Recognition of a glycine cleavage H protein by a nanobody

The target was the H protein of the glycine cleavage system from an Actinomycetota bacterium. Its site combined strand residues and neighbouring loops with parts of helices, and was rich in acidic side chains. All structures and outcomes described here were predicted by computer, and none was verified by experiment.

Target sequence: MIKYTETYEYIIVDGNVGTVGISGEASDKLGEIYLVELPEIGKSFAKGQEAAVIESVKSAADVYCPVGGNVIEINSALETKPELVSNSPLEDGWLFKIEIADTSELAELMDREEFKKHLNEES

Starting nanobody: EVQLVESGGGLVQPGGSLRLSCVGSGRISSFIIVGWYRQAPGQEPEFLARIPGRDTTYYADSVKGRFTISRDLAKSTVYLQMDYLKPEDTAVYYCNAKRPFEDDQAWGQGTQVTVSS

Structure prediction before any mutation:
């Protein structure tokens, strides 16, 4: 199951584990990405809290945690290959994984079709 | 680009309340992340509250439980309700609006809040 936030993050859910990254639409707004600041494993975040930072030649962007959770894994490949966030946002370019604290928060997020409508309304 | 105007500041006694408004020009509706910040003289700016999107809110620990951010999309306005104000809340308050993953952002000119007996 994949869900999207109004600020263009995604979460891919398998049981109570969520894989967090930014959508292809978000990565398209960024220029060349040269640094990704990932959260510490073991740290907890609330829904909407800044959890990571992506730095590109155009801008530095906060990544907001889609739902509350505790970080259980980070994508360490991004230390040397930050471009994966642009080149493979939904596969190799994921940012971190959380153990979801309250799965009912997922119902507040958008599916793919709702996210597409959101993008059109913001354009 | 986008113009923001803060209002609602003023002088208030400790324990009092104020409601700040941040009104956007005709282009503010295209920004989806709005936040409130404050800065006292000689200090770094401090984040207070953010409303990314329509319903998600996030607060700094220093104001959680006392401040409430809300949005009226029809009026292109974001509010900061501030309750139980303390002298340490004295600062110039700014609103900020930006689109996710873009460098463009707008700041207001600020509104002074003074909390003193």
């Amino acid at each position: 199951m994949i869900k999207y936030t109004e600020t263009y993050e995604y979460i891919i859910v398998d049981g109570n584990v969520g894989t967090v990254g930014i959508s292809g639409e978000a990565s398209d707004k960024l220029g060349e990405i040269y640094l990704v600041e990932l959260p510490e494993i073991g740290k907890s975040f609330a829904k909407g809290q800044e959890a990571a930072v992506i730095e590109s030649v155009k801008s530095a962007a906060d990544v907001y945690c889609p739902v509350g959770g505790n970080v259980i894994e980070i994508n360490s490949a991004l230390e040397t290959k930050p471009e994966l966030v642009s080149n493979s946002p939904l596969e190799d370019g994921w940012l971190f994984k959380i153990e979801i604290a309250d799965t009912s928060e997922l119902a507040e997020l958008m599916d793919r079709e709702e996210f597409k409508k959101h993008l059109n309304e913001e354009s | 680009e986008v113009q923001l105007v803060e209002s609602g500041g003023g002088l208030v006694q400790p324990g009092g309340s104020l409601r700040l408004s941040c009104v956007g020009s005709g282009r503010i509706s295209s920004f989806i992340i709005v936040g409130w910040y404050r800065q006292a003289p000689g200090q770094e700016p401090e984040f207070l509250a953010r409303i990314p999107g329509r319903d998600t809110t996030y607060y700094a620990d220093s104001v959680k439980g006392r401040f409430t951010i809300s949005r009226d999309l029809a009026k292109s306005t974001v509010y900061l309700q501030m309750d139980y104000l303390k002298p340490e809340d004295t600062a110039v308050y700014y609103c900020n609006a930006k689109r996710p993953f873009e460098d463009d952002q707008a700041w207001g000119q600020g509104t002074q809040v003074t909390v003193s007996s």

Numbering runs sequentially along each chain, without an antibody scheme. Initially, the nanobody's CDR1 lay against target Glu6, Thr7 and Tyr64. CDR2 reached target Glu6, Lys47, Gln49, Glu50 and Tyr64, while CDR3 covered the surface around target Tyr8 and formed salt bridges with Lys29 and Asp62. Each round made replacements in the running best nanobody and was compared with it.

The first round combined Ser29His and Ile33Asn in CDR1 and was predicted to weaken binding greatly. Ser29 had only grazed target Glu122, whereas Ile33 had packed against target Thr7 and Tyr64. No reliable pose emerged. Losing that nonpolar packing may have mattered, but the replacements could not be judged separately.

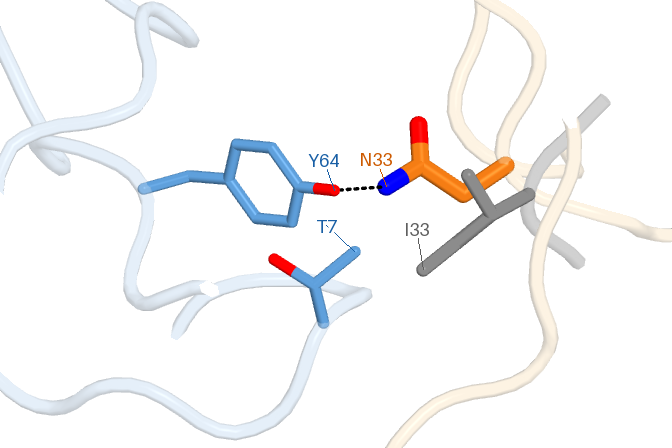
Ile33Asn beside target Thr7 and Tyr64, with the old side chain gray, the new one orange and target residues blue. Dashes in these pictures mark polar contacts in a single prediction; the text follows the consensus of the predictions, so the two can differ.

Thr56Lys, in CDR2, was also predicted to weaken binding severely. The threonine had rested against target Lys47, and the variant could not be placed with confidence. A long, positively charged side chain may have been unwelcome beside another lysine.

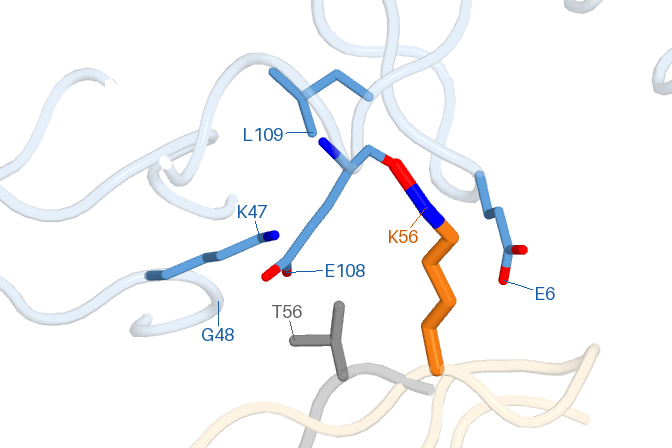
Thr56Lys with target Glu6, Lys47, Gly48, Glu108 and Leu109.

Next door, Asp55His was predicted to strengthen binding and became the running best. The aspartate had made no lasting contact, and the histidine merely brushed target Glu108, while binder Ile32 left target Thr7. Removing a negative charge near an acidic surface was a likelier explanation than any new contact.

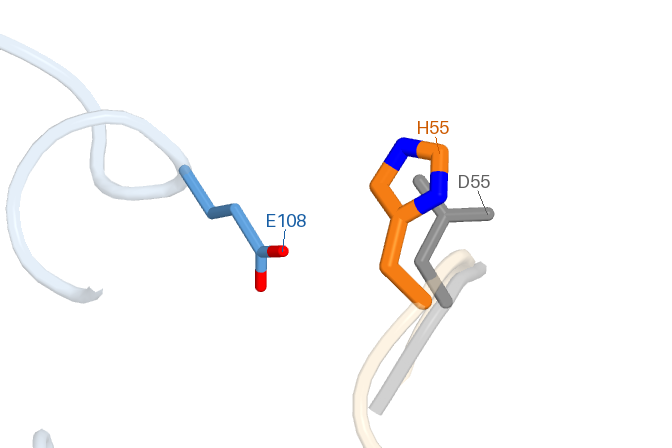
Asp55His with target Glu108.

Tyr58Phe, also in CDR2, left predicted binding about the same and was not kept. Phenylalanine preserved the packing on target Ala46, Gly48 and Gln49 but gave up the hydrogen bond to Gln49. The ring therefore seemed to matter more than its hydroxyl.

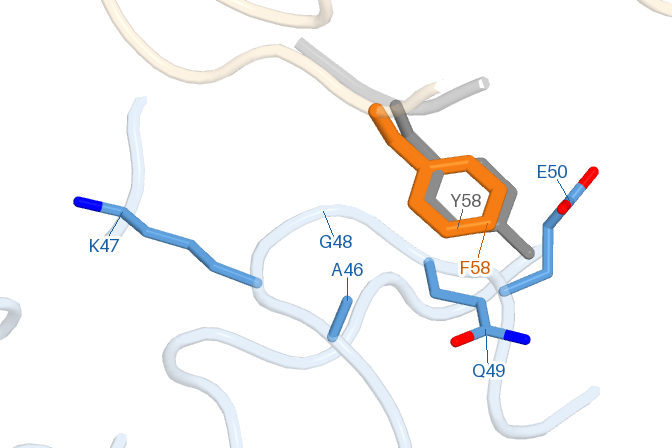
Tyr58Phe beside target Ala46 through Glu50.

Pro52Ala in CDR2 was predicted to strengthen binding greatly and was carried forward. Both residues only skimmed target Glu6 and Thr7, and binder Arg54 lost its packing on Glu6, so the contacts did not explain the gain. Removing proline's backbone constraint may have let the loop settle more comfortably.

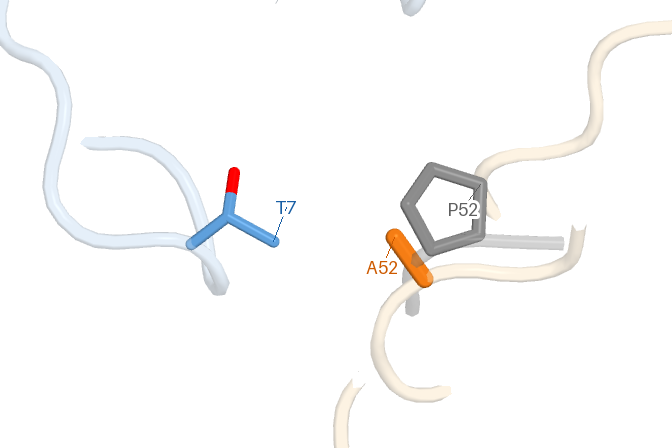
Pro52Ala with target Thr7.

Weaker binding was predicted for Tyr58His. Histidine still lay against target Gly48 and Gln49, but lost both the Ala46 contact and the hydrogen bond. Its smaller, more polar ring apparently covered this loop less well.

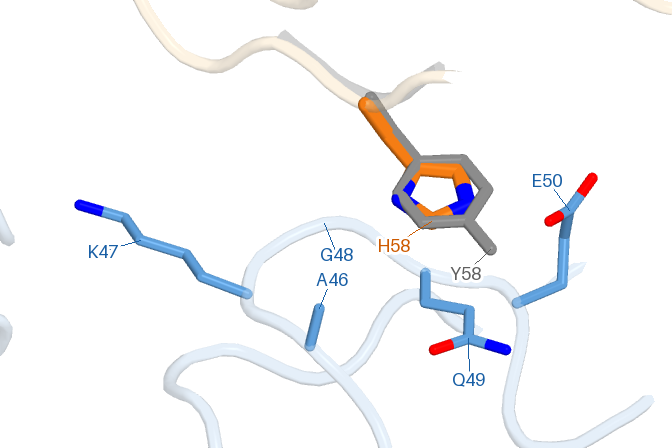
Tyr58His beside target Ala46 through Glu50.

The CDR2 pair Thr57Ile and Tyr58Asn was predicted to weaken binding sharply. Position 57 remained in glancing contact with target Lys47, while Asn58 retained only target Gly48 from the tyrosine's patch. Binder Thr56 came away from Lys47, and a new backbone hydrogen bond from binder His55 to target Glu6 did not compensate.

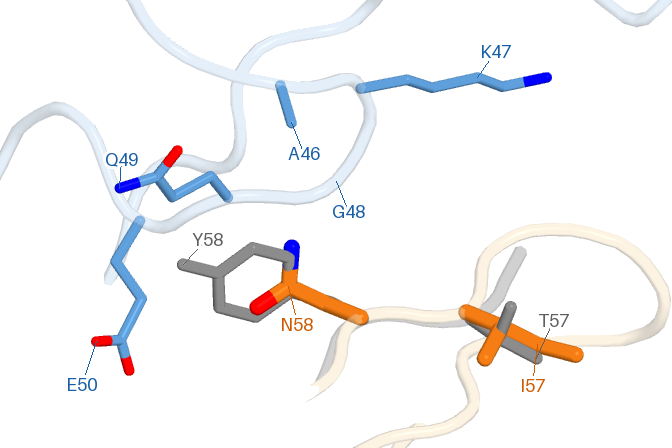
Thr57Ile and Tyr58Asn beside target Ala46 through Glu50.

Tyr58Asn alone was predicted to weaken binding too, though less severely. The short amide again touched only target Gly48. Loss of the ring thus appeared costly in itself, and the comparison suggested that Thr57Ile had added to the previous round's penalty.

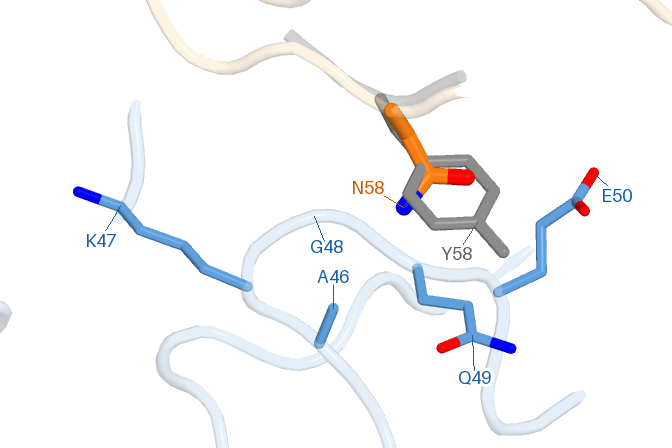
Tyr58Asn beside target Ala46 through Glu50.

Gly53Asn in CDR2 with Pro100His in CDR3 gave much weaker predicted binding. Where glycine had hardly met target Glu6, Asn53 packed on it and hydrogen-bonded to target His118 and Glu122. His100 kept target Thr7 but exchanged Tyr8 for Tyr64 and Asp62, bonding to the latter's backbone. Binder Thr56 moved from target Lys47 to Glu6, and binder Tyr58 lost target Ala46. The new hydrogen bonds may have come at the expense of loop shape, though neither replacement could be singled out.

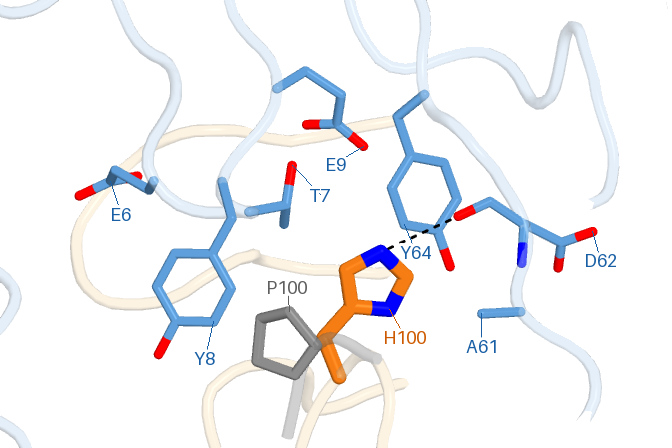
Pro100His with target Thr7, Tyr8, Asp62, Tyr64 and nearby residues.

Arg50Tyr in CDR2 was predicted to weaken binding. Like arginine, tyrosine packed on target Tyr64 and hydrogen-bonded to the backbone of target Gly48. It also packed on Gly48, which binder Tyr58 no longer did. However, it could not form the salt bridge with target Glu50, probably the decisive loss.

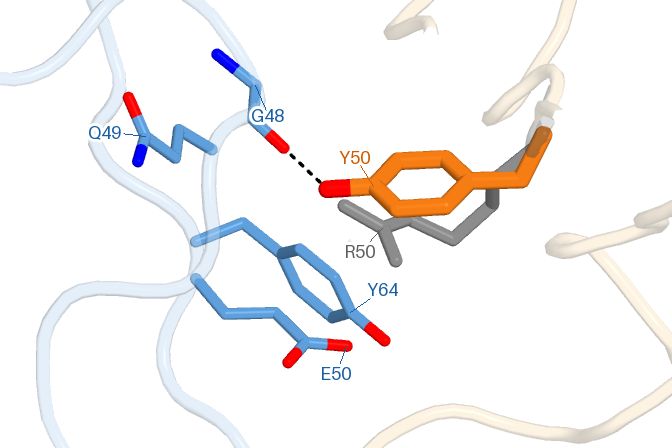
Arg50Tyr with target Gly48, Gln49, Glu50 and Tyr64.

With Tyr58Gln, binding was again predicted to weaken. Glutamine touched only target Gln49, without the hydrogen bond. A flexible amide seemed a poor substitute for a broad ring lying across the loop.

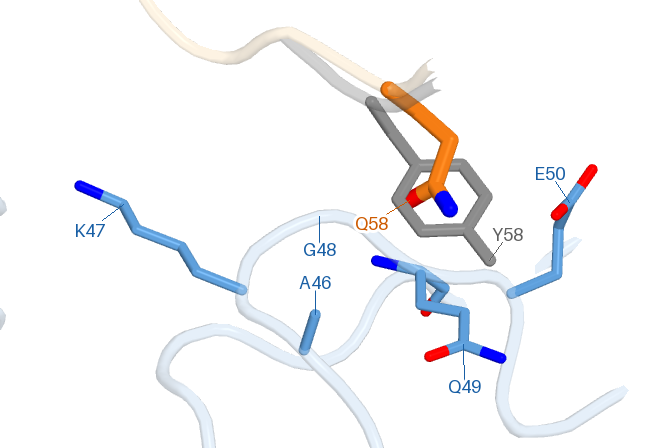
Tyr58Gln beside target Ala46 through Glu50.

Ile33Met was predicted to weaken binding. Methionine kept the packing on target Thr7 and Tyr64, while binder Thr56 traded target Lys47 for a hydrogen bond to Glu6. These contacts offered no clear cause, although an unbranched, flexible chain may have fitted less snugly.

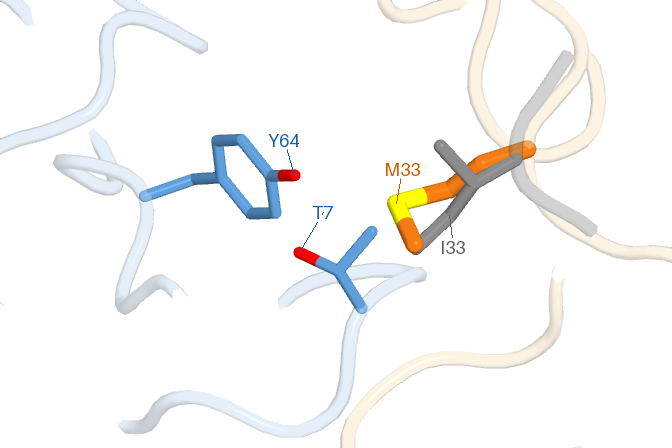
Ile33Met with target Thr7 and Tyr64.

Together, Arg50Trp and Phe101Asn were predicted to weaken binding drastically, and no dependable pose was found. Arg50 had supplied the salt bridge to target Glu50. Phe101, in CDR3, had nestled among target Tyr8, Ile22, Ala26, Lys29, Leu30 and Ala61, a largely nonpolar pocket ill suited to an amide. Either loss could have contributed.

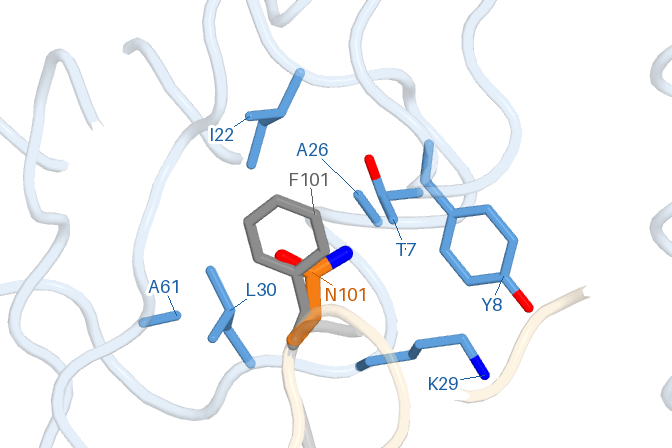
Phe101Asn laid onto the earlier design's pose, with target Tyr8, Ile22, Ala26, Lys29, Leu30 and Ala61.

Ile32Asn in CDR1, combined with Tyr58Phe, was predicted to strengthen binding, and both entered the running best. Isoleucine had simply packed on target Glu122, whereas asparagine also hydrogen-bonded to it and to the backbone of target Glu6. Binder Thr56 left target Lys47 and bonded to Glu6 through both backbone and side chain. Phe58 kept the ring's packing without the hydrogen bond. Since Tyr58Phe had been neutral earlier, the gain probably came from placing an amide among polar partners.

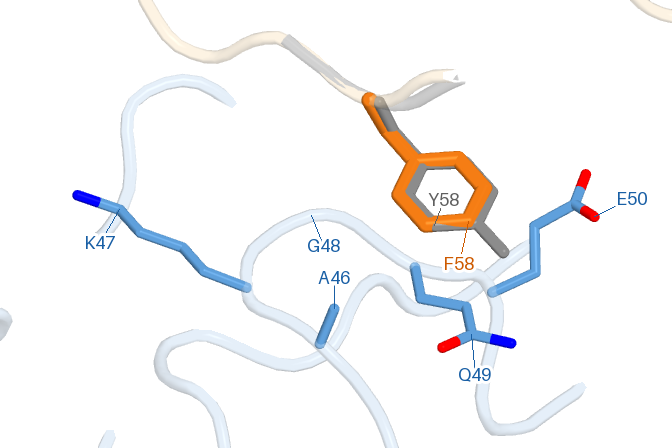
Tyr58Phe beside target Ala46 through Glu50.

Phe101Val was predicted to weaken binding greatly. Valine touched most of the same pocket and gained a backbone hydrogen bond to target Ser59, but no longer reached target Ile22. Binder Glu102 lost its salt bridge to target Lys29, and binder Thr56 its backbone bond to target Glu6. A small hydrophobic residue apparently left the pocket underfilled.

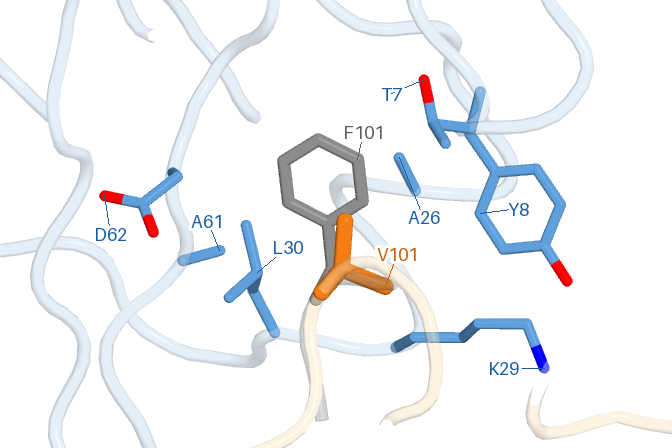
Phe101Val with target Tyr8, Ala26, Lys29, Leu30, Ala61 and nearby residues.

A large weakening of binding was predicted for Ala52Tyr. Unlike alanine, tyrosine packed on target Thr7, Gly48 and Tyr64 and bonded to the Gly48 backbone. Yet binder Thr56 lost its hydrogen bonds to target Glu6, and binder Asn32 its packing on target Glu122. The added bulk probably displaced these better-placed neighbours.

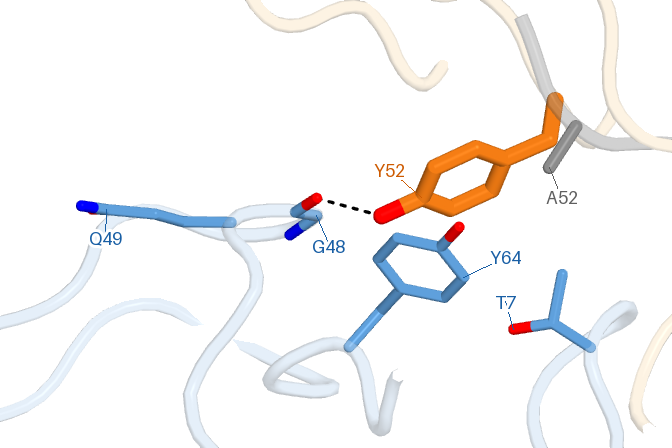
Ala52Tyr with target Thr7, Gly48, Gln49 and Tyr64.

His55Asp restored the original residue and was predicted to weaken binding. Histidine had by then been grazing target Glu6, whereas aspartate found no stable partner. The bonds from binder Thr56 to Glu6 disappeared, as did the contact of binder Phe58 with target Ala46. This again suggested that the acidic surface repelled a negative charge here.

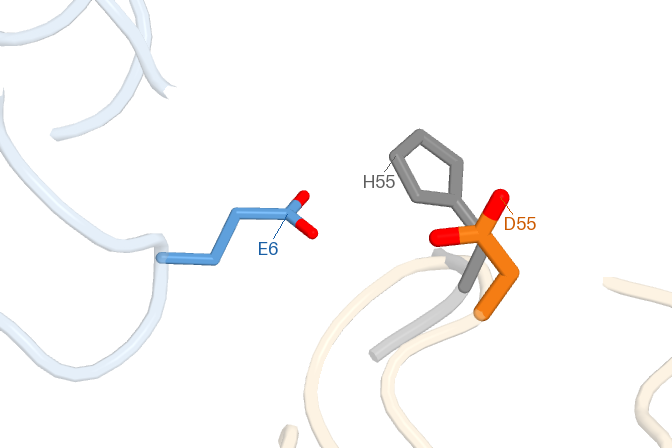
His55Asp with target Glu6.

Pairing Asn32Thr with His55Asp was predicted to weaken binding far more. Neither new residue held a contact, and the bonds from binder positions 32 and 56 to the target vanished. Binder Phe31 gained packing on target His118 and Glu122, and binder Arg99 a salt bridge to Glu122, while binder Glu102 lost packing on target Lys29. Comparison with His55Asp alone implicated Asn32Thr, perhaps because threonine was too short to span target Glu6 and Glu122.

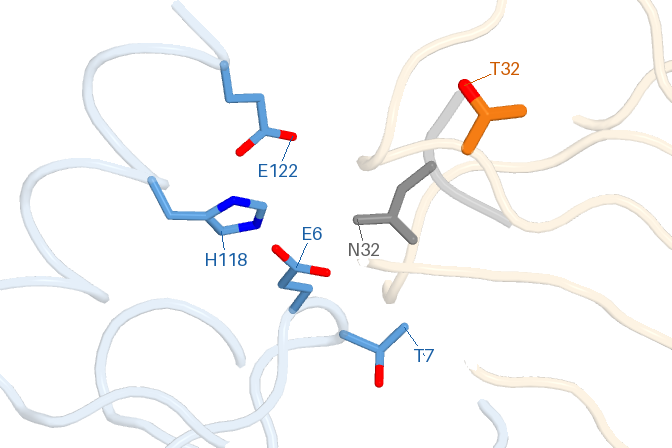
Asn32Thr with target Glu6, Thr7, His118 and Glu122.

Ile33Leu made little difference to predicted binding and was not adopted. Leucine preserved the packing on target Thr7 and Tyr64, although binder Lys98 lost its salt bridge to target Asp62. Either branched hydrocarbon seemed to suit this spot.

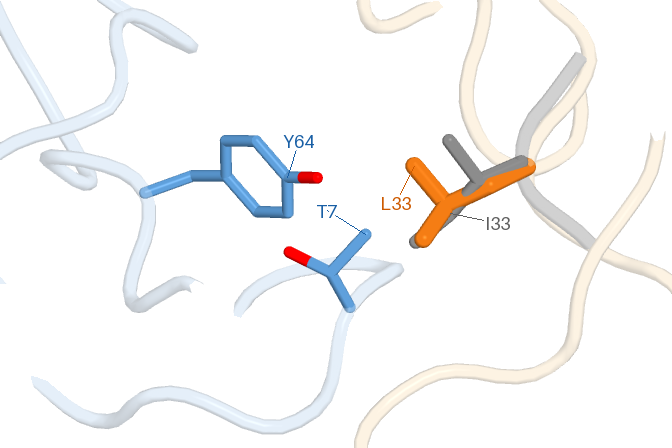
Ile33Leu with target Thr7 and Tyr64.

The best design overall carried Ile32Asn, Pro52Ala, Asp55His and Tyr58Phe. It had a confidently modelled interface and was predicted to bind far more strongly than the starting nanobody.

Final nanobody: EVQLVESGGGLVQPGGSLRLSCVGSGRISSFNIVGWYRQAPGQEPEFLARIAGRHTTFYADSVKGRFTISRDLAKSTVYLQMDYLKPEDTAVYYCNAKRPFEDDQAWGQGTQVTVSS

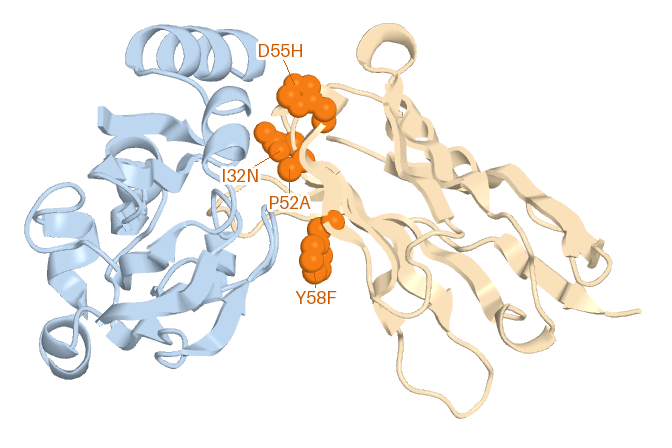
The whole final complex, with the target pale blue, the binder pale orange and side chains that differ from the start as orange spheres.

For this target, the predictions favored nonpolar packing at three places: phenylalanine at binder position 101 in the pocket by target Tyr8 and Ile22, isoleucine or leucine at 33 against target Thr7 and Tyr64, and phenylalanine or tyrosine at 58 across target Ala46, Gly48 and Gln49. Around these, they favored Arg50 opposite target Glu50, Asn32 between target Glu6 and Glu122, and Thr56 within reach of Glu6. Binder Arg54, Lys98 and Glu102 paired with target Glu121, Asp62 and Lys29, respectively, but were never varied.

The predictions also favored alanine at binder position 52 and histidine at 55, although both made little direct contact. They argued against proline or a bulky ring at 52, aspartate at 55, lysine at 56, methionine at 33, smaller polar residues at 58 and a smaller side chain at 101. Additional contacts did not improve predicted binding when they came with the loss of established ones.